Engineer: The target is the probable GTP-binding protein EngB from Fannyhessea vaginae: MNENKGISMAIQYEQAHFEAAYGTAQQLPASTTPEIIFCGRSNVGKSSLINKLLKRKALARTSSQPGKTANINFFNVDGIRFVDLPGYGFAKVSKAERERWSSLISGYFEDNRSFNLVICLIDIRIDAQQLDKDMLTYVIHEELPYVVAFTKADKLTHSKALAARTKLCKALEVPQDKTIITSAETGEGMADLRRCIEEHALS

The starting nanobody, numbered sequentially, is: QVQLVESGGGLVQVGGSLRLSCVVSGSFDDFASYGWYRQAPGKRREMVADIILLVLKIYAGSVKGRFTISRDNAKKTSYLQMNNVKPEDTGVYYCRLIDDDEYWGQGTQVTVSS

In silico complex, binder last:
């Protein structure tokens, strides 16, 4: 018999399901439950990270083609919404699609939402990019809870990953203790990221 | 070669309103950030307002609720609407554009008088 049954508070990540996708701000549901937000540049590995985090193979799908409609995708696990924002910095999109993306993003962030944690994904292999600094500047200025997930760490040696984090934190003006080195391929950082999520969603 | 030209500066009475414009010419990233900065005599240049990621607006605490930044993408123009101005708003106002590079206008003087 496990005498500590009342201490188990783990989110059942593998029970996650797709809730809905929204293409316009007017369609967004009311924010009545905790929301964990994922943002980052296109191709940063966001879908792979979300799938690894939720212990699922293909629940979140990568945006595959330039010019395809970008949506906000909602996943739900244990009443917590995992909000997958469309990536920024994409190329070869129409003016109309760019404007729709802009209205969707502003509608999301300007809405009265829970904003429990913003997870900013940044590819650890790439020098600091202005769009990532812009997103972090917004999140920090608006005092939203956040963490930086440096992605694709499996592509570097451990020593190079540590050096890259130091350089990126300086350029992005974020403290290292707000960052987690991660790899969807190896699972590095997933336990730390889940702990961070639980601290912000279950309090 | 990106060039930024501010206009709309001048003398304004305390409590009044003024609208600054910044017309950008040249080729730049569609996701470039527009910003307005200001510098009072003997002070450092400080951020007043930014629009980032096309749409997300950031304001200095001293101007929040009084100033509004906007952009017109078709005209490649950024605006700063200044309402209920105060003497501490006096300074040279600079337009800024950032993509991979940082670009500044030459500035336009705003003077708040009582």
């Amino acid at each position: 018999m496990n005498e500590n049954k009342g201490i188990s508070m783990a989110i059942q990540y593998e029970q996650a399901h797709f809730e809905a996708a929204y293409g316009t701000a007017q369609q967004l549901p009311a924010s009545t439950t905790p929301e964990i937000i994922f943002c980052g540049r296109s191709n940063v590995g966001k879908s792979s990270l979300i799938n690894k985090l939720l212990k699922r193979k293909a629940l979140a799908r990568t945006s595959s083609q330039p010019g395809k409609t970008a949506n906000i995708n909602f996943f739900n696990v244990d009443g917590i919404r995992f909000v997958d924002l469309p990536g920024y910095g994409f190329a070869k999109v129409s003016k109309a699609e760019r404007e729709r993306w802009s209205s969707l993003i502003s509608g999301y962030f300007e809405d009265n939402r829970s904003f429990n944690l913003v997870i900013c994904l940044i590819d650890i292999r790439i020098d600091a990019q202005q769009l990532d600094k812009d997103m972090l500047t917004y999140v920090i200025h608006e005092e939203l809870p956040y963490v930086v997930a440096f992605t694709k760490a499996d592509k570097l040696t451990h020593s190079k990953a540590l050096a890259a984090r130091t350089k990126l934190c300086k350029a992005l003006e974020v403290p290292q203790d707000k960052t987690i080195i991660t790899s969807a391929e190896t699972g590095e950082g997933m336990a730390d990221l889940r702990r961070c999520i639980e601290e912000h969603a279950l309090s | 070669q990106v060039q930024l030209v501010e206009s709309g500066g001048g003398l304004v009475q305390v409590g009044g309103s003024l609208r600054l414009s910044c017309v950008v010419s040249g080729s730049f990233d569609d996701f470039a950030s527009y910003g307005w900065y200001r510098q009072a005599p003997g002070k450092r240049r400080e951020m007043v307002a930014d629009i980032i990621l096309l749409v997300l607006k950031i304001y200095a605490g001293s101007v929040k609720g009084r100033f509004t930044i906007s952009r017109d993408n078709a005209k490649k123009t950024s605006y700063l609407q200044m309402n209920n101005v105060k003497p501490e708003d006096t300074g040279v106002y600079y337009c800024r554009l950032i993509d991979d590079d940082e670009y500044w206008g030459q500035g336009t003087q705003v003077t708040v008088s009582s």

Analyst: All structures and outcomes here are computed predictions, unconfirmed by experiment.

Engineer: If I introduce F31R in the binder's CDR1, does binding go down?

Analyst: Yes, it is predicted to drop. F31 rests against the target's F90, W101 and L131. Arginine trades that for a hydrogen bond to the target's G89 backbone, probably poor compensation for hydrophobic packing.

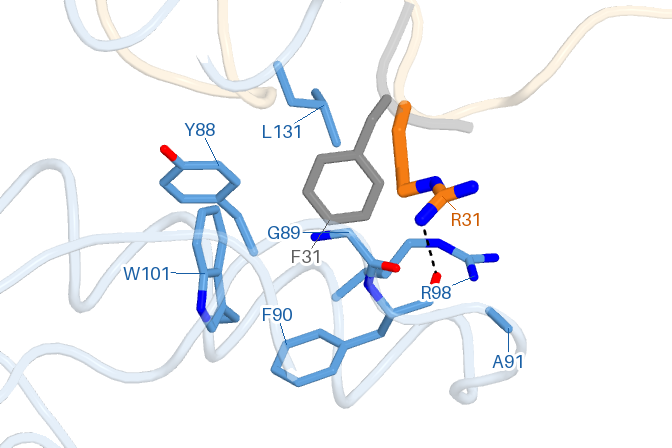
F31R, with the old side chain gray, the new one orange, and target residues including G89, F90, W101 and L131 blue. Throughout, dashed lines are the polar contacts of just the one model drawn; a bond that most other predictions lack is treated as absent in the text.

Engineer: Does binding rise after L56T in CDR2?

Analyst: No, predicted binding falls sharply. Leucine sits against the target's I105, F109 and Y138, whereas threonine yields no reliable pose. It may be too short and polar for this greasy helical patch.

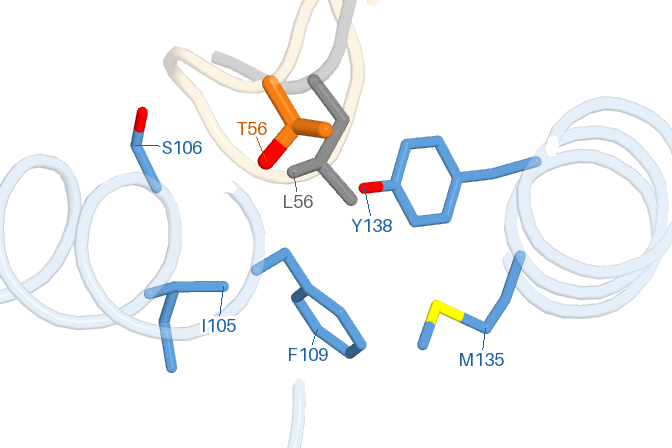
L56T beside target residues I105, F109 and Y138.

Engineer: Is L56E the better binder?

Analyst: No, it is predicted far worse, and its placement is uncertain. Putting a charge on leucine's hydrophobic patch is probably costly.

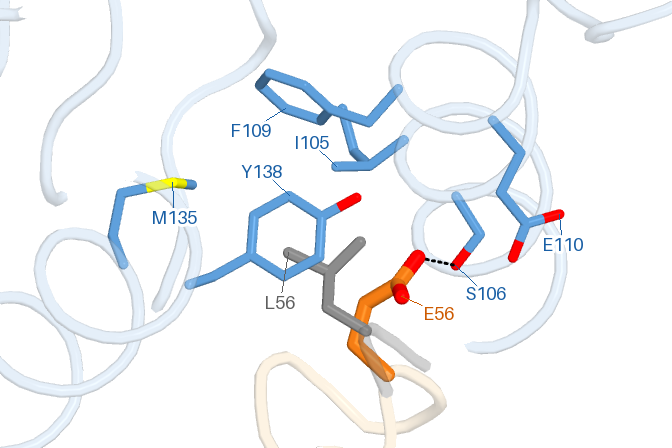
L56E near the target's I105, F109, E110 and Y138.

Engineer: Would S33Y with I58V be preferred over the template, our best design so far?

Analyst: No, the prediction strongly favors the template. There, S33 hydrogen-bonds to target D134, and I58 lies against target T137, Y138 and H141. The variant has no dependable pose, and neither substitution can be blamed alone.

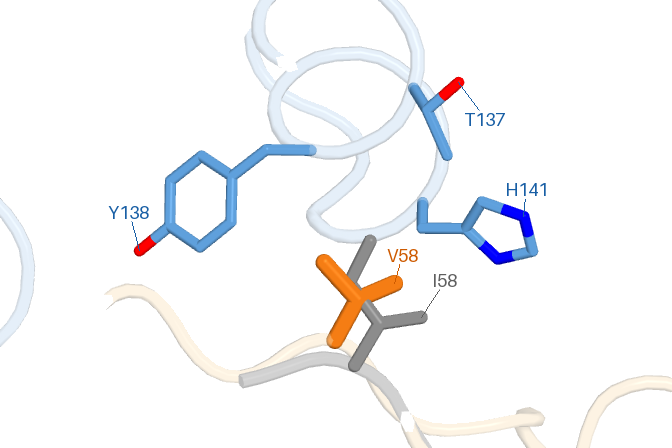
I58V with target residues T137, Y138 and H141.

Engineer: Is binding impaired by D30E plus L56D?

Analyst: Yes, severely in the prediction, leaving no trustworthy pose. Glutamate keeps the charge D30 uses in its salt bridge to target R98, while aspartate replaces hydrophobic L56. Earlier steps make L56D the likelier cause.

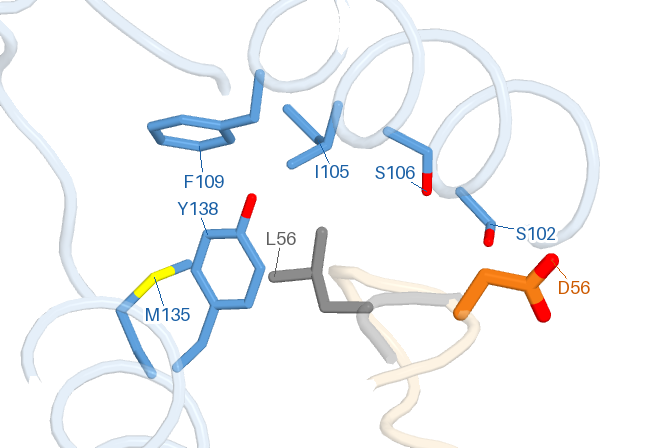
L56D among the target's I105, F109 and Y138.

Engineer: If I introduce Y59F in CDR2, does binding drop?

Analyst: No, predicted binding holds steady, and the template stays. This position hydrogen-bonds to target H141 through backbone, so the hydroxyl appears dispensable. A new salt bridge between binder K64 and target E142 brings no clear benefit.

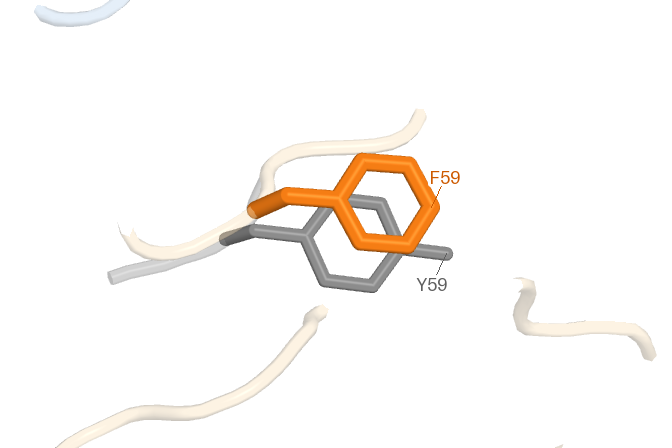
Y59F, with no target residue near enough to draw.

Engineer: Tell me whether binding rises after F31P with L56N.

Analyst: No, computed binding falls steeply, and the binder cannot be placed reliably. Both large hydrophobic side chains are gone, the one facing target W101 and the one facing target F109. Their effects cannot be separated.

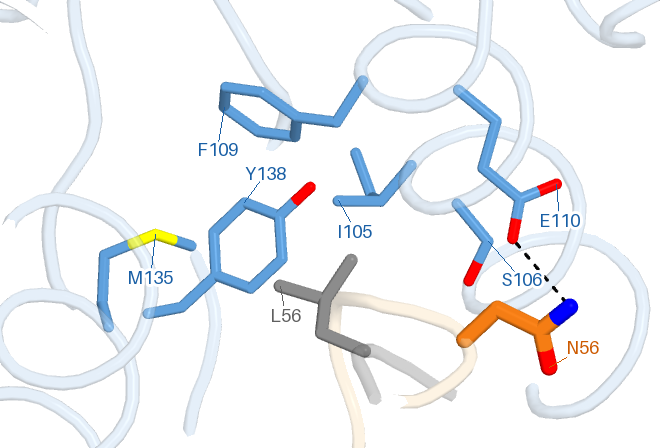
L56N near target residues I105, F109 and Y138.

Engineer: Is L54M, in CDR2, the better binder?

Analyst: No, it is predicted comparable and is not kept. Leucine contacts the target's R98, W101 and S102. Methionine loses W101, suggesting that this contact adds little.

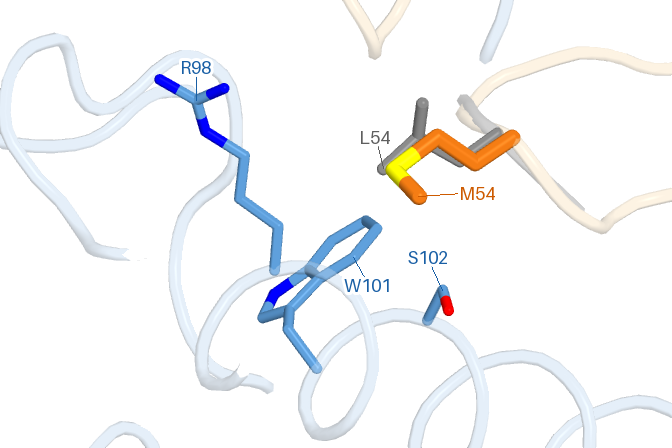
L54M beside the target's R98, W101 and S102.

Engineer: Would L54G be preferred over the template?

Analyst: Yes, it is predicted to bind better and becomes the template. Glycine only grazes target R98, but binder F31 gains the target's loop residues Y88 and G89. Binder D30 swaps its R98 salt bridge for a backbone hydrogen bond, and binder I58 loses target T137. Removing the side chain may let the neighboring CDR1 settle better.

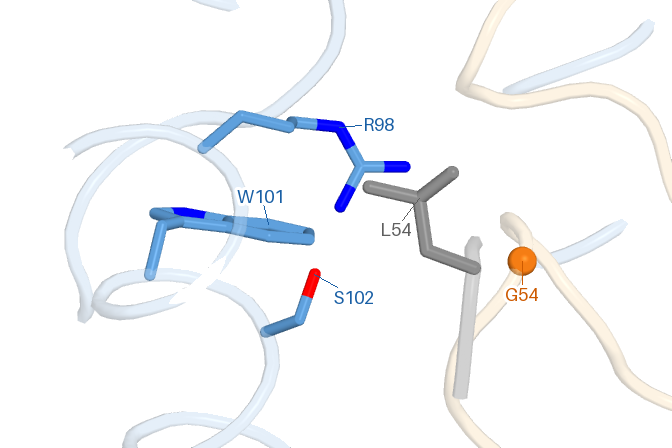
L54G beside the target's R98, W101 and S102.

Engineer: Is binding impaired by S33V with V55A?

Analyst: Yes, the predicted loss is large. V33 loses serine's hydrogen bond to target D134, and A55 keeps only S102 of valine's target partners W101, S102 and S106. Binder F31 also loses its new loop contacts, although D30 regains its salt bridge. Either substitution could be responsible.

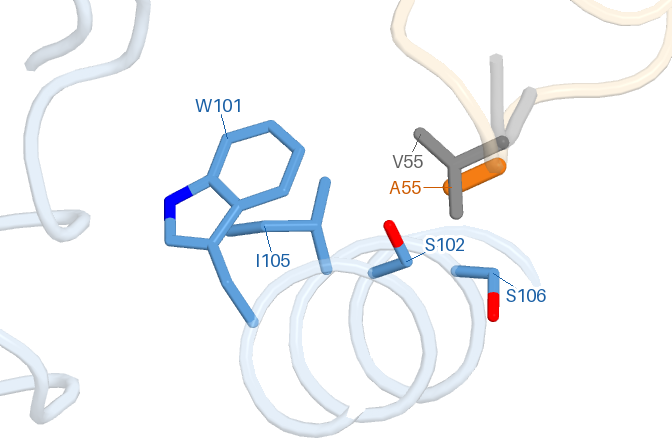
V55A with target residues W101, S102 and S106.

Engineer: If I introduce I52H in CDR2, does binding go down?

Analyst: Yes, modelled binding drops. Histidine keeps isoleucine's contact with target D134, hydrogen-bonds to its backbone and reaches target T137. These gains do not explain the loss, though burying a polar ring might.

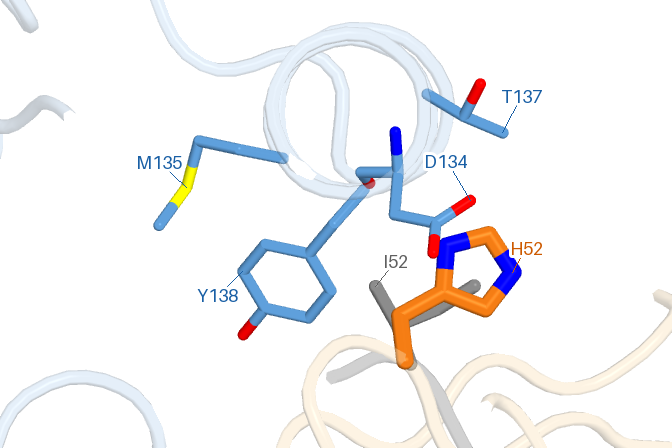
I52H near the target's D134 and T137.

Engineer: Does binding rise after F31Y with I58L?

Analyst: No, it is predicted to fall. Y31 gains a hydrogen bond to the target's G89 backbone but loses target F90. L58 retains target Y138, H141 and E142. The cost could lie in the added hydroxyl or leucine's different branching.

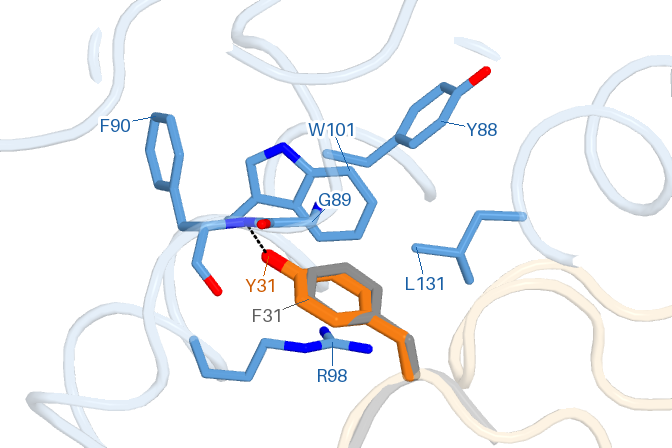
F31Y among target residues Y88, G89, F90 and W101.

Engineer: Is S33A with I52L the better binder?

Analyst: Yes, it is predicted better, and both enter the template. Alanine gives up the hydrogen bond to target D134, while L52 extends isoleucine's D134 contact to target T137 and Y138. Binder L53 loses a backbone hydrogen bond to target R98. Broader nonpolar packing may outweigh those losses, but this step isolates neither substitution.

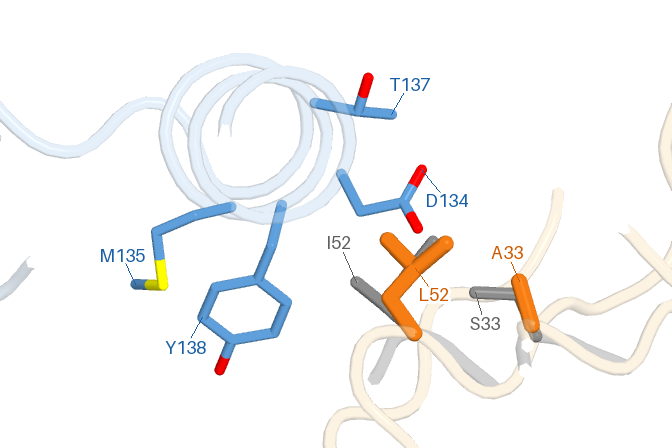
I52L and S33A with the target's D134, T137 and Y138.

Engineer: Would I58Y be preferred over the template?

Analyst: No, the template is expected to bind far better. Tyrosine keeps isoleucine's target partners Y138 and H141 and adds T137, so the contacts offer no explanation. The ring may simply fit poorly.

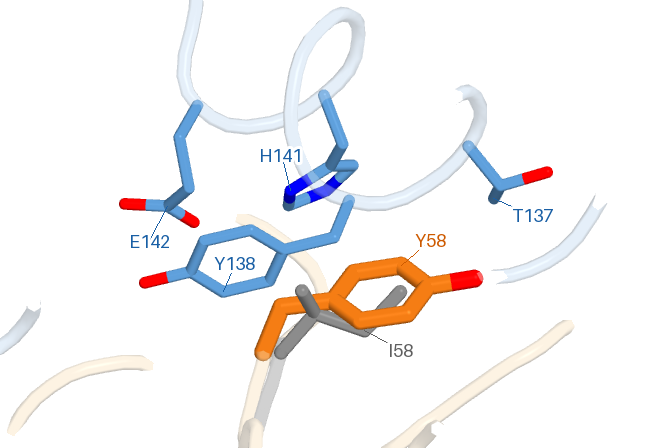
I58Y beside target residues T137, Y138 and H141.

Engineer: Is binding impaired by Y34L in CDR1?

Analyst: Not at all; predicted binding improves, and Y34L joins the template. Neither side chain touches the target consistently, so the effect may be indirect, perhaps through how the binder's loops are supported.

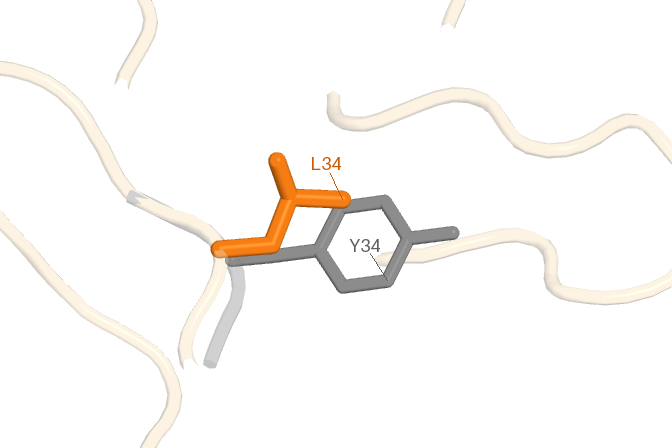
Y34L, with no target residue close enough to show.

Engineer: If I introduce K57P in CDR2 and D99K in CDR3, does binding go down?

Analyst: Yes, computed binding drops. Before and after, position 57 only brushes target Y138 and E142, and position 99 target Q130. Binder V55 loses target S106. Proline may strain the loop, or the altered charges may matter.

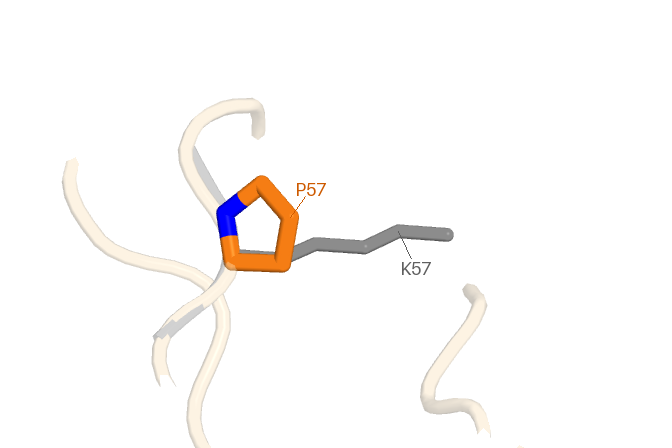
K57P, with no target residue within drawing range.

Engineer: Does binding rise after L56P?

Analyst: No, it is predicted to fall sharply. Proline keeps target F109 and Y138 but exchanges I105 and M135 for the polar S106 and E110. The binder shifts, and its F31 leaves the target's Y88, G89 and F90. Proline probably cannot fill leucine's space and may distort CDR2.

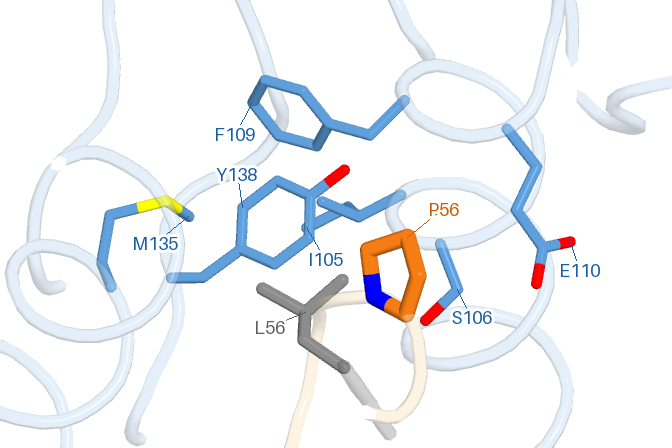
L56P among the target's I105, S106, F109, E110, M135 and Y138.

Engineer: Is A33Y with I98Y the better binder?

Analyst: No, it is predicted far worse. Position 33 still skims target D134, and position 98 in CDR3 still meets target Q130. Binder L53 gains a backbone hydrogen bond to D134, but binder F31 loses target Y88 and G89, and binder L56 loses target M135. Bulk from either tyrosine may unseat them.

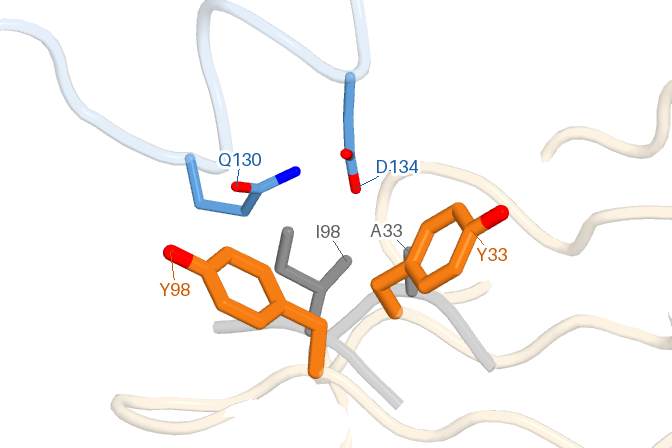
I98Y and A33Y near target residues Q130 and D134.

Engineer: Which design is best overall?

Analyst: The one carrying S33A, Y34L, I52L and L54G has a confidently modelled interface and is predicted to bind far better than the start: QVQLVESGGGLVQVGGSLRLSCVVSGSFDDFAALGWYRQAPGKRREMVADILLGVLKIYAGSVKGRFTISRDNAKKTSYLQMNNVKPEDTGVYYCRLIDDDEYWGQGTQVTVSS

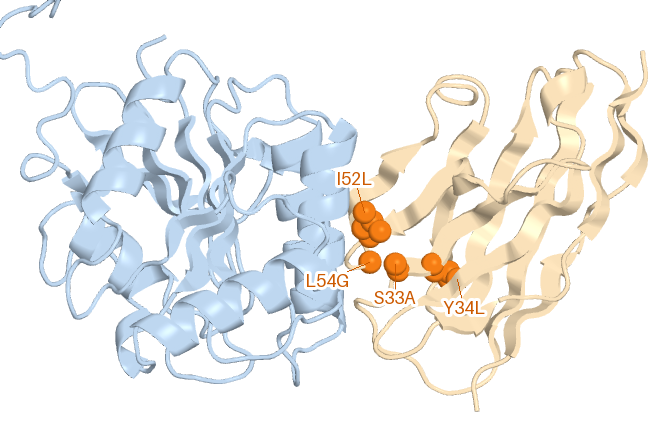
The final complex, with the target pale blue, the binder pale orange and side chains changed from the start as orange spheres.

Engineer: What does this target want from a binder?

Analyst: The predictions favor hydrophobic packing from CDR2 and F31. Binder L56 has the clearest support, lying against target I105, F109, M135 and Y138. Phenylalanine at binder position 31 suits the target's Y88 to F90 loop, W101 and L131. The binder's aliphatic L52, L53, V55 and I58 cover the target's helices, its I98 meets target Q130, and its D30 and Y59 add backbone hydrogen bonds.

They also favor glycine at binder position 54, leucine at 34, and alanine at 33 paired with leucine at 52. They disfavor polar residues or proline at 56, arginine at 31, histidine at 52, tyrosine at 58 and, on paired evidence only, larger side chains at 33. An extra hydrogen bond or contact does not by itself mean better predicted binding.